# Fitting an antibody to a basic helix-turn-helix surface

How does an antibody hold a surface crowded with arginine and lysine? Their charged tips need polar partners or water, while their long stems, like the tyrosines and alanine beside them, offer nonpolar surface. This site belongs to a helix-turn-helix domain-containing protein from Candidatus Ornithospirochaeta, and the binder is an antibody Fv.

Target sequence: MEERTTSLRHRIPTEKRQECLKLFEQGYGYKKTAQLAGLNTYTVREYKRRFAAGDNSWAYRGGITV

Starting design: VH: EVHLLESGGNLVQPGGSLRLSCAASGFTLSDYDSSWVRQAPGKGLEWVSGVDSKTGSTDYADAVKGRFTITRDNSKNTLYLQMNSLRAEDTAIYYCAKIDDIKGDYVMTSWGQGTLVTVSS VL: DIQMTQSPSSLSASVGDRVTITCQASQDIDDFLAWYQQKPGKAPELRIYDADTLHTGVPSRFSGSGSGTDFTFTISSLQPEDIATYYCQQPLLRVWTFGPGTKVDIK

The predicted pose of the binder on its target:
Amino acid sequence: MEERTTSLRHRIPTEKRQECLKLFEQGYGYKKTAQLAGLNTYTVREYKRRFAAGDNSWAYRGGITV
Amino acid sequence: EVHLLESGGNLVQPGGSLRLSCAASGFTLSDYDSSWVRQAPGKGLEWVSGVDSKTGSTDYADAVKGRFTITRDNSKNTLYLQMNSLRAEDTAIYYCAKIDDIKGDYVMTSWGQGTLVTVSS
Amino acid sequence: DIQMTQSPSSLSASVGDRVTITCQASQDIDDFLAWYQQKPGKAPELRIYDADTLHTGVPSRFSGSGSGTDFTFTISSLQPEDIATYYCQQPLLRVWTFGPGTKVDIK
């Protein structure tokens, strides 16, 4: 019943979040990162805000603080 | 119509205290982040303090940390700035601002007219 | 803290002129950059956010560009009602910071 978990269906895979972190560390902006990762721009913008504040926890399993 | 009205600005001596009020109408204050921004006479804008609407978390510019406290009274739809240990460099017009989240962009879309605080002996 | 600078500090131009103001951030702020207009004796008003997006109701003669550390605000054809001081502002990291302002006047 994998499709029954609504939060899992809305959760961005950890590998995609790791891709964003890697691109930010390489100096990419959030718009280009969203394009390259195939993700919603507004989601990646929030990742960039947290990354800029020194919070990379969003990129690991659990999302916020794993 | 969104409206913000600051009050409580006055002439005070150094070391004095003052509480500014910002009465909000046309929106529910607790649904939006809010901030105080000041402008010394003939100078530019300086962000002073803000409050996160969801968490209640507060932040302050270094120049005012430990002296100023931002609070909200949701029953009065009013934002406050308690200013203690006032100094001459705190002399400014103080604006409150409503912060919108426009698809992840935090922007100050509505500002009050400002209230003048003068700190002078 | 992210320090913001602006150039020029002031300028005078004729009605109809193209006006360009620049803003620089002390570190990469991506596209997290807003422009505010403050007319004499009035509160600031939002004009541009996300570096290049016009706020609702802002005339199309205003535009913004840039990303990273270098940003530009342009008035394509200066009008008398555009007399104001213009501020850039970064909302990426708290504490939020403004540039020192650019005063725009008519010759």

All structures here are modelled, so read every effect on binding as a prediction, not a measurement. Residues are numbered sequentially along each chain, without an antibody numbering scheme.

## 1. Light-chain D52Q/L93N

Light-chain Asp52 grazes target Lys31, and Leu93 rests against target Ala52 and Ala53. Would D52Q/L93N likely compromise the binder's hold?

Result: Yes, severely, and the starting design stays. The variant has no reliable modelled pose. Removing a charge near lysine or putting an amide against the alanines could be responsible; the edits cannot be separated.

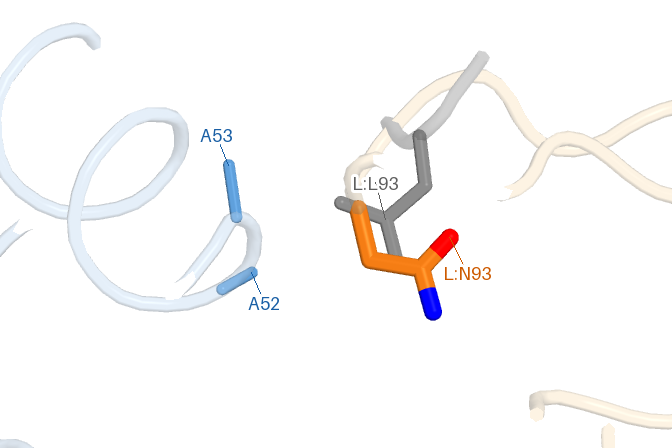
Light-chain L93N beside target Ala52 and Ala53, with the old side chain gray, the new one orange and target residues blue, as in all close-ups. The close-ups each come from a single predicted structure, whose polar contacts are dashed; the text counts only contacts that most of the models share.

## 2. Heavy-chain D105Q

Heavy-chain Asp105, in CDR-H3, lies against target Arg45 and forms a salt bridge with it. Would D105Q strengthen the grip?

Result: No, the predicted grip is far weaker, and the edit is dropped. No dependable pose emerges. Glutamine is longer and neutral, so it plausibly gives up the charge pairing with nothing in this design to compensate.

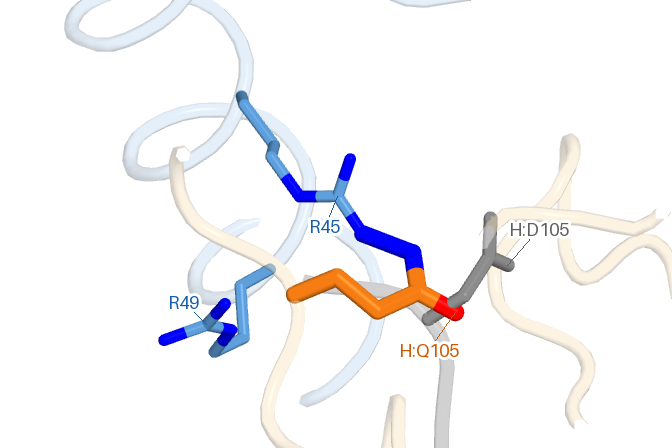
Heavy-chain D105Q with target Arg45 and Arg49.

## 3. Light-chain P91D

Light-chain Pro91, in CDR-L3, makes a backbone hydrogen bond to target Arg49. Where does the P91D variant land relative to the best design so far?

Result: Above it in predicted binding, so P91D carries forward. Asp91 keeps the backbone bond and adds a salt bridge to target Arg45. The gain probably comes from supplying a carboxylate where proline offers the arginine no charged partner.

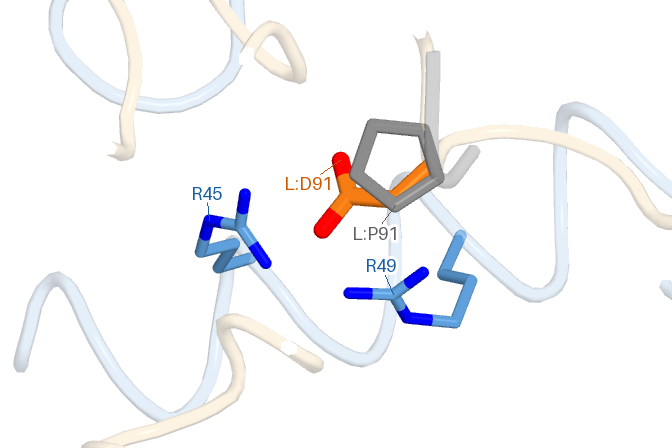
Light-chain P91D with target Arg45 and Arg49.

## 4. Heavy-chain D105L with light-chain L93R/R94I

Heavy-chain Asp105 pairs with target Arg45. Light-chain Leu93 touches target Ala52 and Ala53, while Arg94 has no lasting contact. Is binding better after these three edits, or not?

Result: It is predicted to be much worse, and none is kept. Leu105 still touches Arg45 but cannot form the salt bridge. Arg93 lies against Ala52 and hydrogen-bonds to its backbone, leaving Ala53, and Ile94 makes no steady contact. The lost charge pair is one suspect among several.

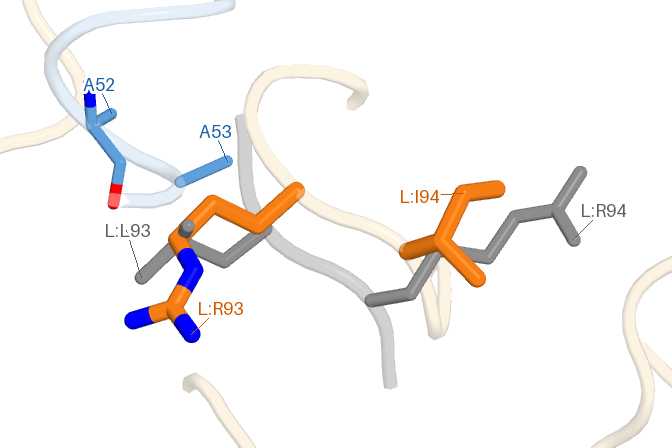
Light-chain L93R/R94I with target Ala52 and Ala53.

## 5. Heavy-chain D105L with light-chain R94I

Here light-chain Leu93 stays, while heavy-chain Asp105, partner of target Arg45, and the noncontacting light-chain Arg94 change. Is this variant predicted to improve on the best design so far?

Result: No, it is a large step backward and is discarded. Leu105 again meets Arg45 without a salt bridge, and Ile94 stays off the target. The drop therefore does not require L93R, but either remaining edit could cause it.

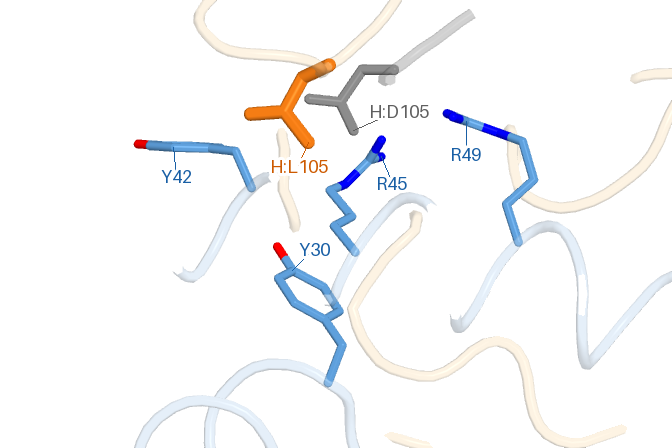
Heavy-chain D105L with target Tyr30, Tyr42, Arg45 and Arg49.

## 6. Heavy-chain D101K/D105L

Heavy-chain Asp101 has no steady target contact, while Asp105 bridges to target Arg45. Would D101K/D105L likely compromise the hold?

Result: Unlikely; the hold is predicted to tighten, and both edits carry forward. Leu105 lies against Arg45, and Lys101 makes no lasting contact. Light-chain Asp50 trades its salt bridge with target Lys31 for a backbone hydrogen bond.

The Asp105 salt bridge is evidently dispensable in this setting. Lys101 may reshape CDR-H3, or R94I may have caused the earlier drops; the contacts do not settle it.

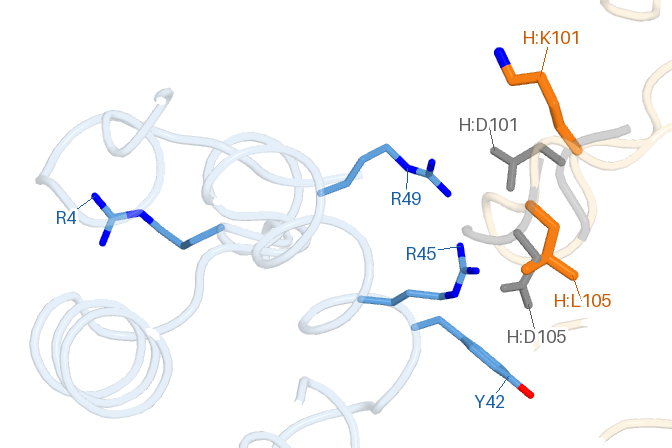
Heavy-chain D101K/D105L with target Arg4, Tyr42, Arg45 and Arg49.

## 7. Light-chain D30E/L92R

Light-chain Asp30 touches target Gly29, hydrogen-bonds to the backbone of target Tyr30 and pairs with target Lys48. Light-chain Leu92 rests on target Ala52. Would D30E/L92R strengthen the grip?

Result: No, the predicted grip weakens sharply, and both are dropped. The complex cannot be modelled with confidence. Glutamate may overreach a site fitted to aspartate, or the new arginine may be repelled by the basic surface.

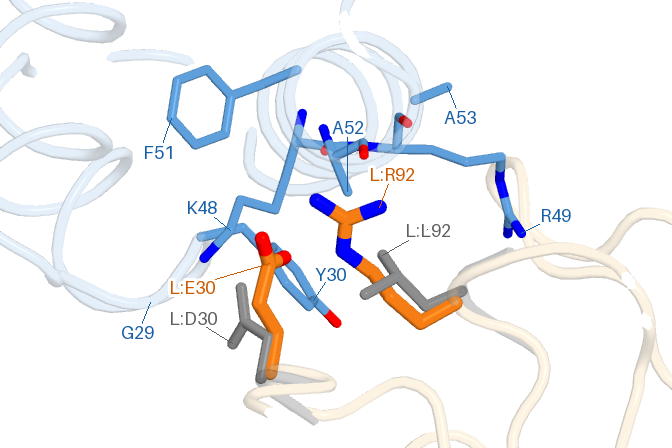
Light-chain D30E/L92R laid onto the earlier design's pose, with target Gly29, Tyr30, Lys48, Arg49, Phe51, Ala52 and Ala53.

## 8. Heavy-chain M108F with light-chain D31Y

Heavy-chain Met108 makes no steady contact, and light-chain Asp31 lies against target Lys31 in a salt bridge. Where does this variant land against the best design so far?

Result: Above it, by prediction, and both edits are kept. Light-chain Tyr31 packs against target Tyr30 and Lys31, while light-chain Asp50 loses its backbone bond to that lysine. Ring packing may repay the lost charge pair, though Phe108, still off the target, could help indirectly.

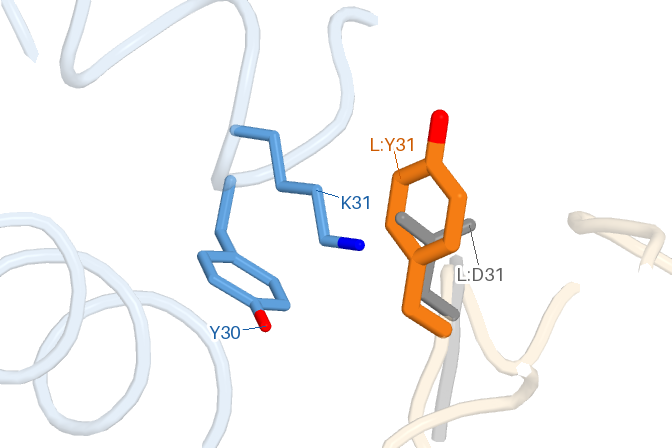
Light-chain D31Y with target Tyr30 and Lys31.

## 9. Heavy-chain S34T with light-chain Y31S

Heavy-chain Ser34 has no lasting contact, and light-chain Tyr31 covers target Tyr30 and Lys31. Is binding better after these edits, or not?

Result: Not better; predicted binding is about unchanged, so neither is adopted. Thr34 stays off the target and Ser31 only brushes the ring's former partners, but light-chain Asp50 regains its salt bridge to Lys31. That may offset the lost packing, and the ring appears unnecessary.

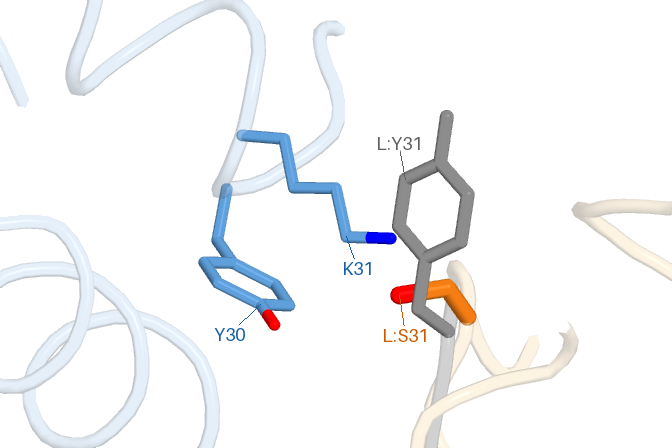
Light-chain Y31S with target Tyr30 and Lys31.

## 10. Heavy-chain L105D/Y106H with light-chain F32L

Heavy-chain Leu105 and Tyr106 lie against target Arg45 and Arg49, respectively. Light-chain Phe32 spans target Tyr30, Arg45, Lys48 and Arg49. Is this variant predicted to be an improvement?

Result: No, it falls far behind and is set aside. Asp105 bridges to Arg49, but His106 scarcely reaches that residue, and Leu32 loses Lys48 and Arg49. Arg45 also loses its bonds to heavy-chain Gly104 and light-chain Asp91. Broad aromatic faces suit flat guanidinium groups, so losing them may outweigh the new charge pair.

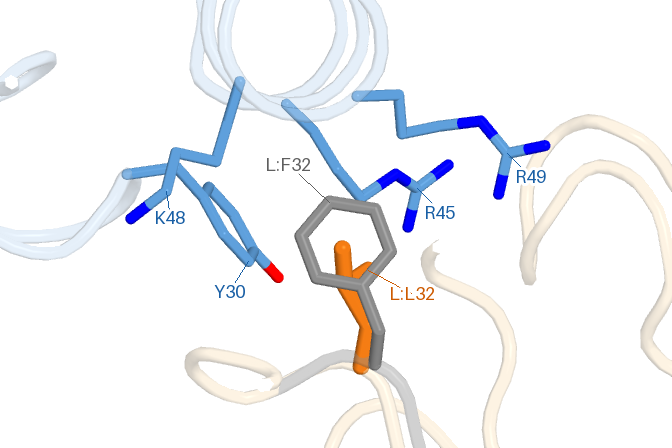
Light-chain F32L with target Tyr30, Arg45, Lys48 and Arg49.

## 11. Light-chain D91S/L93Y

Light-chain Asp91 now pairs with target Arg45 and Arg49 and keeps its backbone bond to Arg49. Light-chain Leu93 touches target Ala52 and Ala53. Would D91S/L93Y likely compromise the hold?

Result: Yes, the predicted hold is weaker, and neither edit stays. Ser91 has no steady contact, and Tyr93 reaches only Ala52. Despite new contacts elsewhere, heavy-chain Gly104 loses its bonds to both arginines, and light-chain Phe32 leaves Arg49. Asp91 may organize this cluster, although Tyr93 could share the blame.

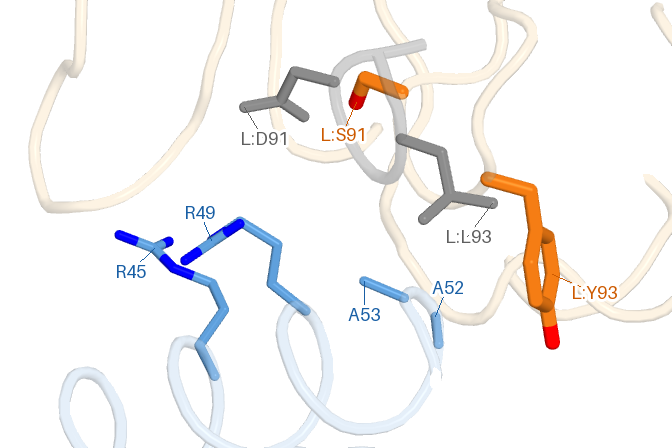
Light-chain D91S/L93Y with target Arg45, Arg49, Ala52 and Ala53.

## 12. Light-chain L93R

Light-chain Leu93 sits against the small nonpolar patch of target Ala52 and Ala53. Would L93R alone strengthen the grip?

Result: No, the modelled grip is much weaker, so leucine stays. Arg93 only skims Ala52. In this design it seems to surrender the packing without gaining a hydrogen bond in return.

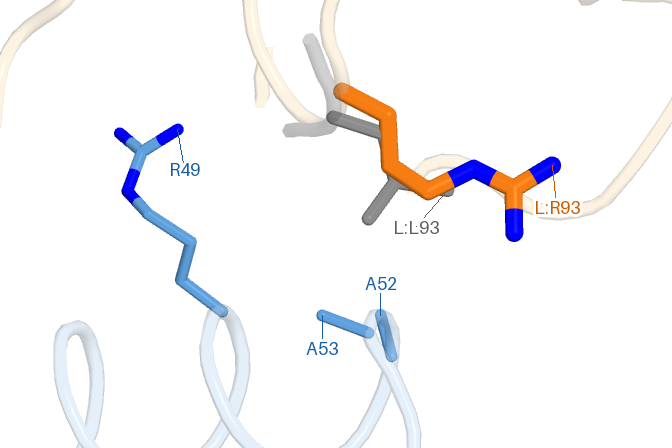
Light-chain L93R with target Arg49, Ala52 and Ala53.

## 13. Light-chain D30E/Y31F/F32L

In CDR-L1, light-chain Asp30 engages target Gly29, Tyr30 and Lys48. Light-chain Tyr31 covers target Tyr30 and Lys31, and Phe32 spans target Tyr30, Arg45, Lys48 and Arg49. Where does the D30E/Y31F/F32L variant land?

Result: Far below the best design so far in predicted binding, and it is discarded. No trustworthy pose is found. D30E and F32L each appeared in an earlier losing variant, which casts suspicion on them without isolating either.

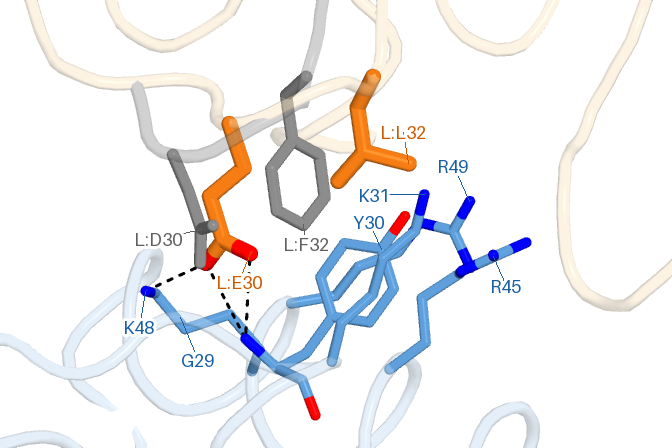
Light-chain D30E/F32L with target Gly29, Tyr30, Lys31, Arg45, Lys48 and Arg49.

## 14. Light-chain D30N

Light-chain Asp30 touches target Gly29, bonds to the backbone of target Tyr30 and bridges to target Lys48. Is binding better after D30N, or not?

Result: It is predicted to be far worse, so aspartate stays. The model gives no reliable pose. Asparagine preserves size but removes charge, suggesting that the carboxylate matters. The glutamate variants hint that length matters too.

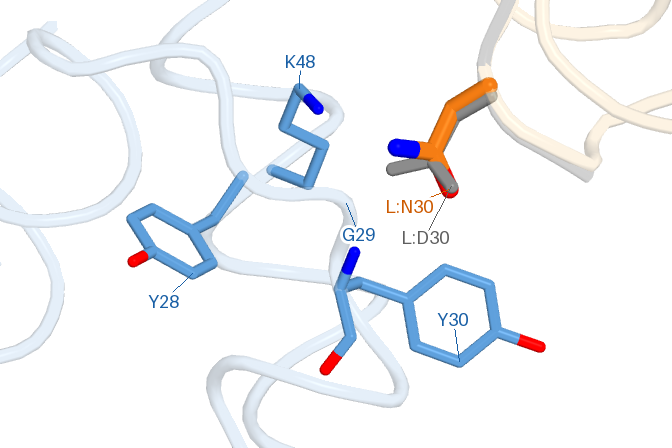
Light-chain D30N laid onto the earlier design's pose, with target Tyr28, Gly29, Tyr30 and Lys48.

## 15. Heavy-chain I99S with light-chain Y31S/L93R

Heavy-chain Ile99 has no steady contact. Light-chain Tyr31 lies on target Tyr30 and Lys31, and Leu93 on target Ala52 and Ala53. Is this variant predicted to improve on the best design so far?

Result: Yes, and all three edits carry forward. Ser31 keeps the tyrosine's partners, and Arg93 hydrogen-bonds to the Ala52 backbone. Light-chain Asp50 gains a hydrogen bond to target Tyr42 and a backbone bond to Lys31, while light-chain Asp91 loses its Arg49 salt bridge.

Ser99 stays off the target. Since L93R alone fares badly, the serines may allow a fit that accommodates it. Its new bond cannot be the whole explanation, because variant 4 has it too.

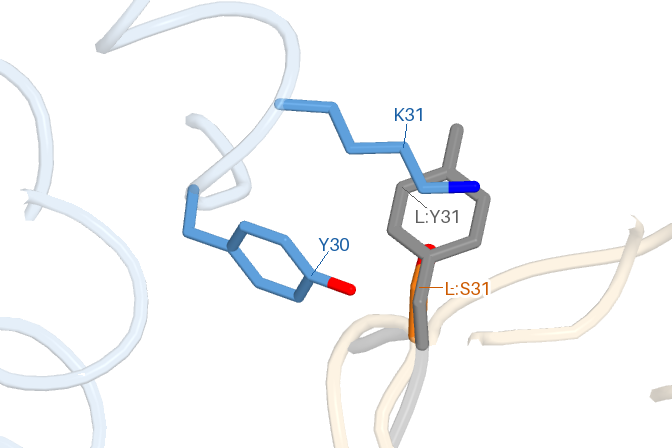
Light-chain Y31S with target Tyr30 and Lys31.

## 16. Heavy-chain G104A/L105M with light-chain F32L

Heavy-chain Gly104 makes backbone hydrogen bonds to target Arg45 and Arg49, and Leu105 now rests on target Tyr42. Light-chain Phe32 spans target Tyr30, Arg45, Lys48 and Arg49. Would these edits likely compromise the hold?

Result: Yes, greatly, by prediction, and none is kept. Ala104 loses the Arg45 bond, Met105 only grazes the arginines, and Leu32 misses Lys48. Other contacts shift too, including a new hydrogen bond from heavy-chain Tyr106 to target Glu46. The added methyl may distort CDR-H3, or the missing ring may loosen the central packing.

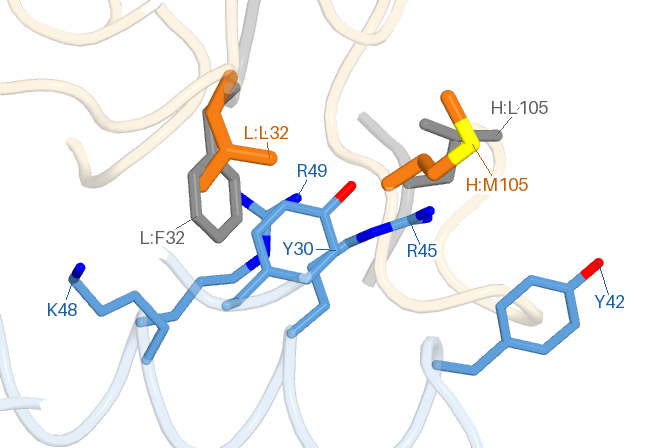
Light-chain F32L and heavy-chain L105M with target Tyr30, Tyr42, Arg45, Lys48 and Arg49.

## What this target wants from a binder

The best design overall is variant 15, with a confidently modelled interface and predicted binding far better than at the start. It carries heavy-chain I99S/D101K/D105L/M108F and light-chain D31S/P91D/L93R.

Final design: VH: EVHLLESGGNLVQPGGSLRLSCAASGFTLSDYDSSWVRQAPGKGLEWVSGVDSKTGSTDYADAVKGRFTITRDNSKNTLYLQMNSLRAEDTAIYYCAKSDKIKGLYVFTSWGQGTLVTVSS VL: DIQMTQSPSSLSASVGDRVTITCQASQDIDSFLAWYQQKPGKAPELRIYDADTLHTGVPSRFSGSGSGTDFTFTISSLQPEDIATYYCQQDLRRVWTFGPGTKVDIK

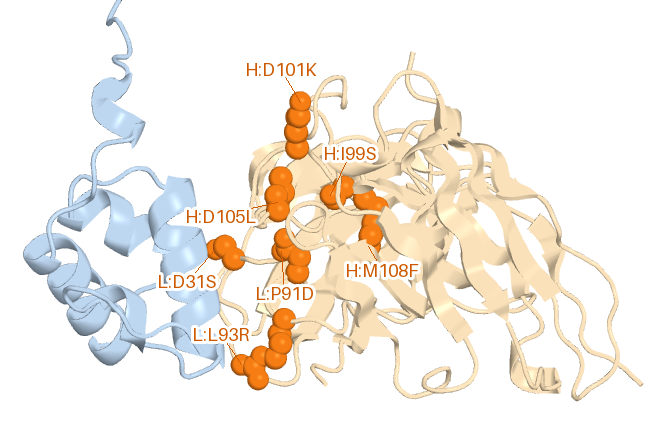
The whole final complex, with the target pale blue, the binder pale orange and side chains that differ from the start as orange spheres.

The predictions favor well-placed aspartates on the light chain: Asp30 for target Lys48 and the Tyr30 backbone, and Asp91 for target Arg45. Single edits support both. Light-chain Asp50 also engages target Arg45, Tyr30 and Tyr42, and Asp52 pairs with target Lys31.

They also favor aromatic faces at light-chain Phe32 and heavy-chain Tyr106, and glycine at heavy-chain 104 to present its backbone to the arginines, though these change only in combinations. Nonpolar side chains flank this core, with heavy-chain Ile102 and Leu105 on target Tyr42 and light-chain Leu92 on target Arg49 and Ala52. Light-chain position 31 accepts serine or tyrosine, while arginine at 93 depends on its surroundings.

The models argue against neutralizing light-chain Asp30 or Asp91 and, less firmly, against lengthening Asp30 or replacing Phe32 with leucine. They also caution against adding negative charge indiscriminately: the final design gives up several starting aspartates, and placement appears to matter more than net charge.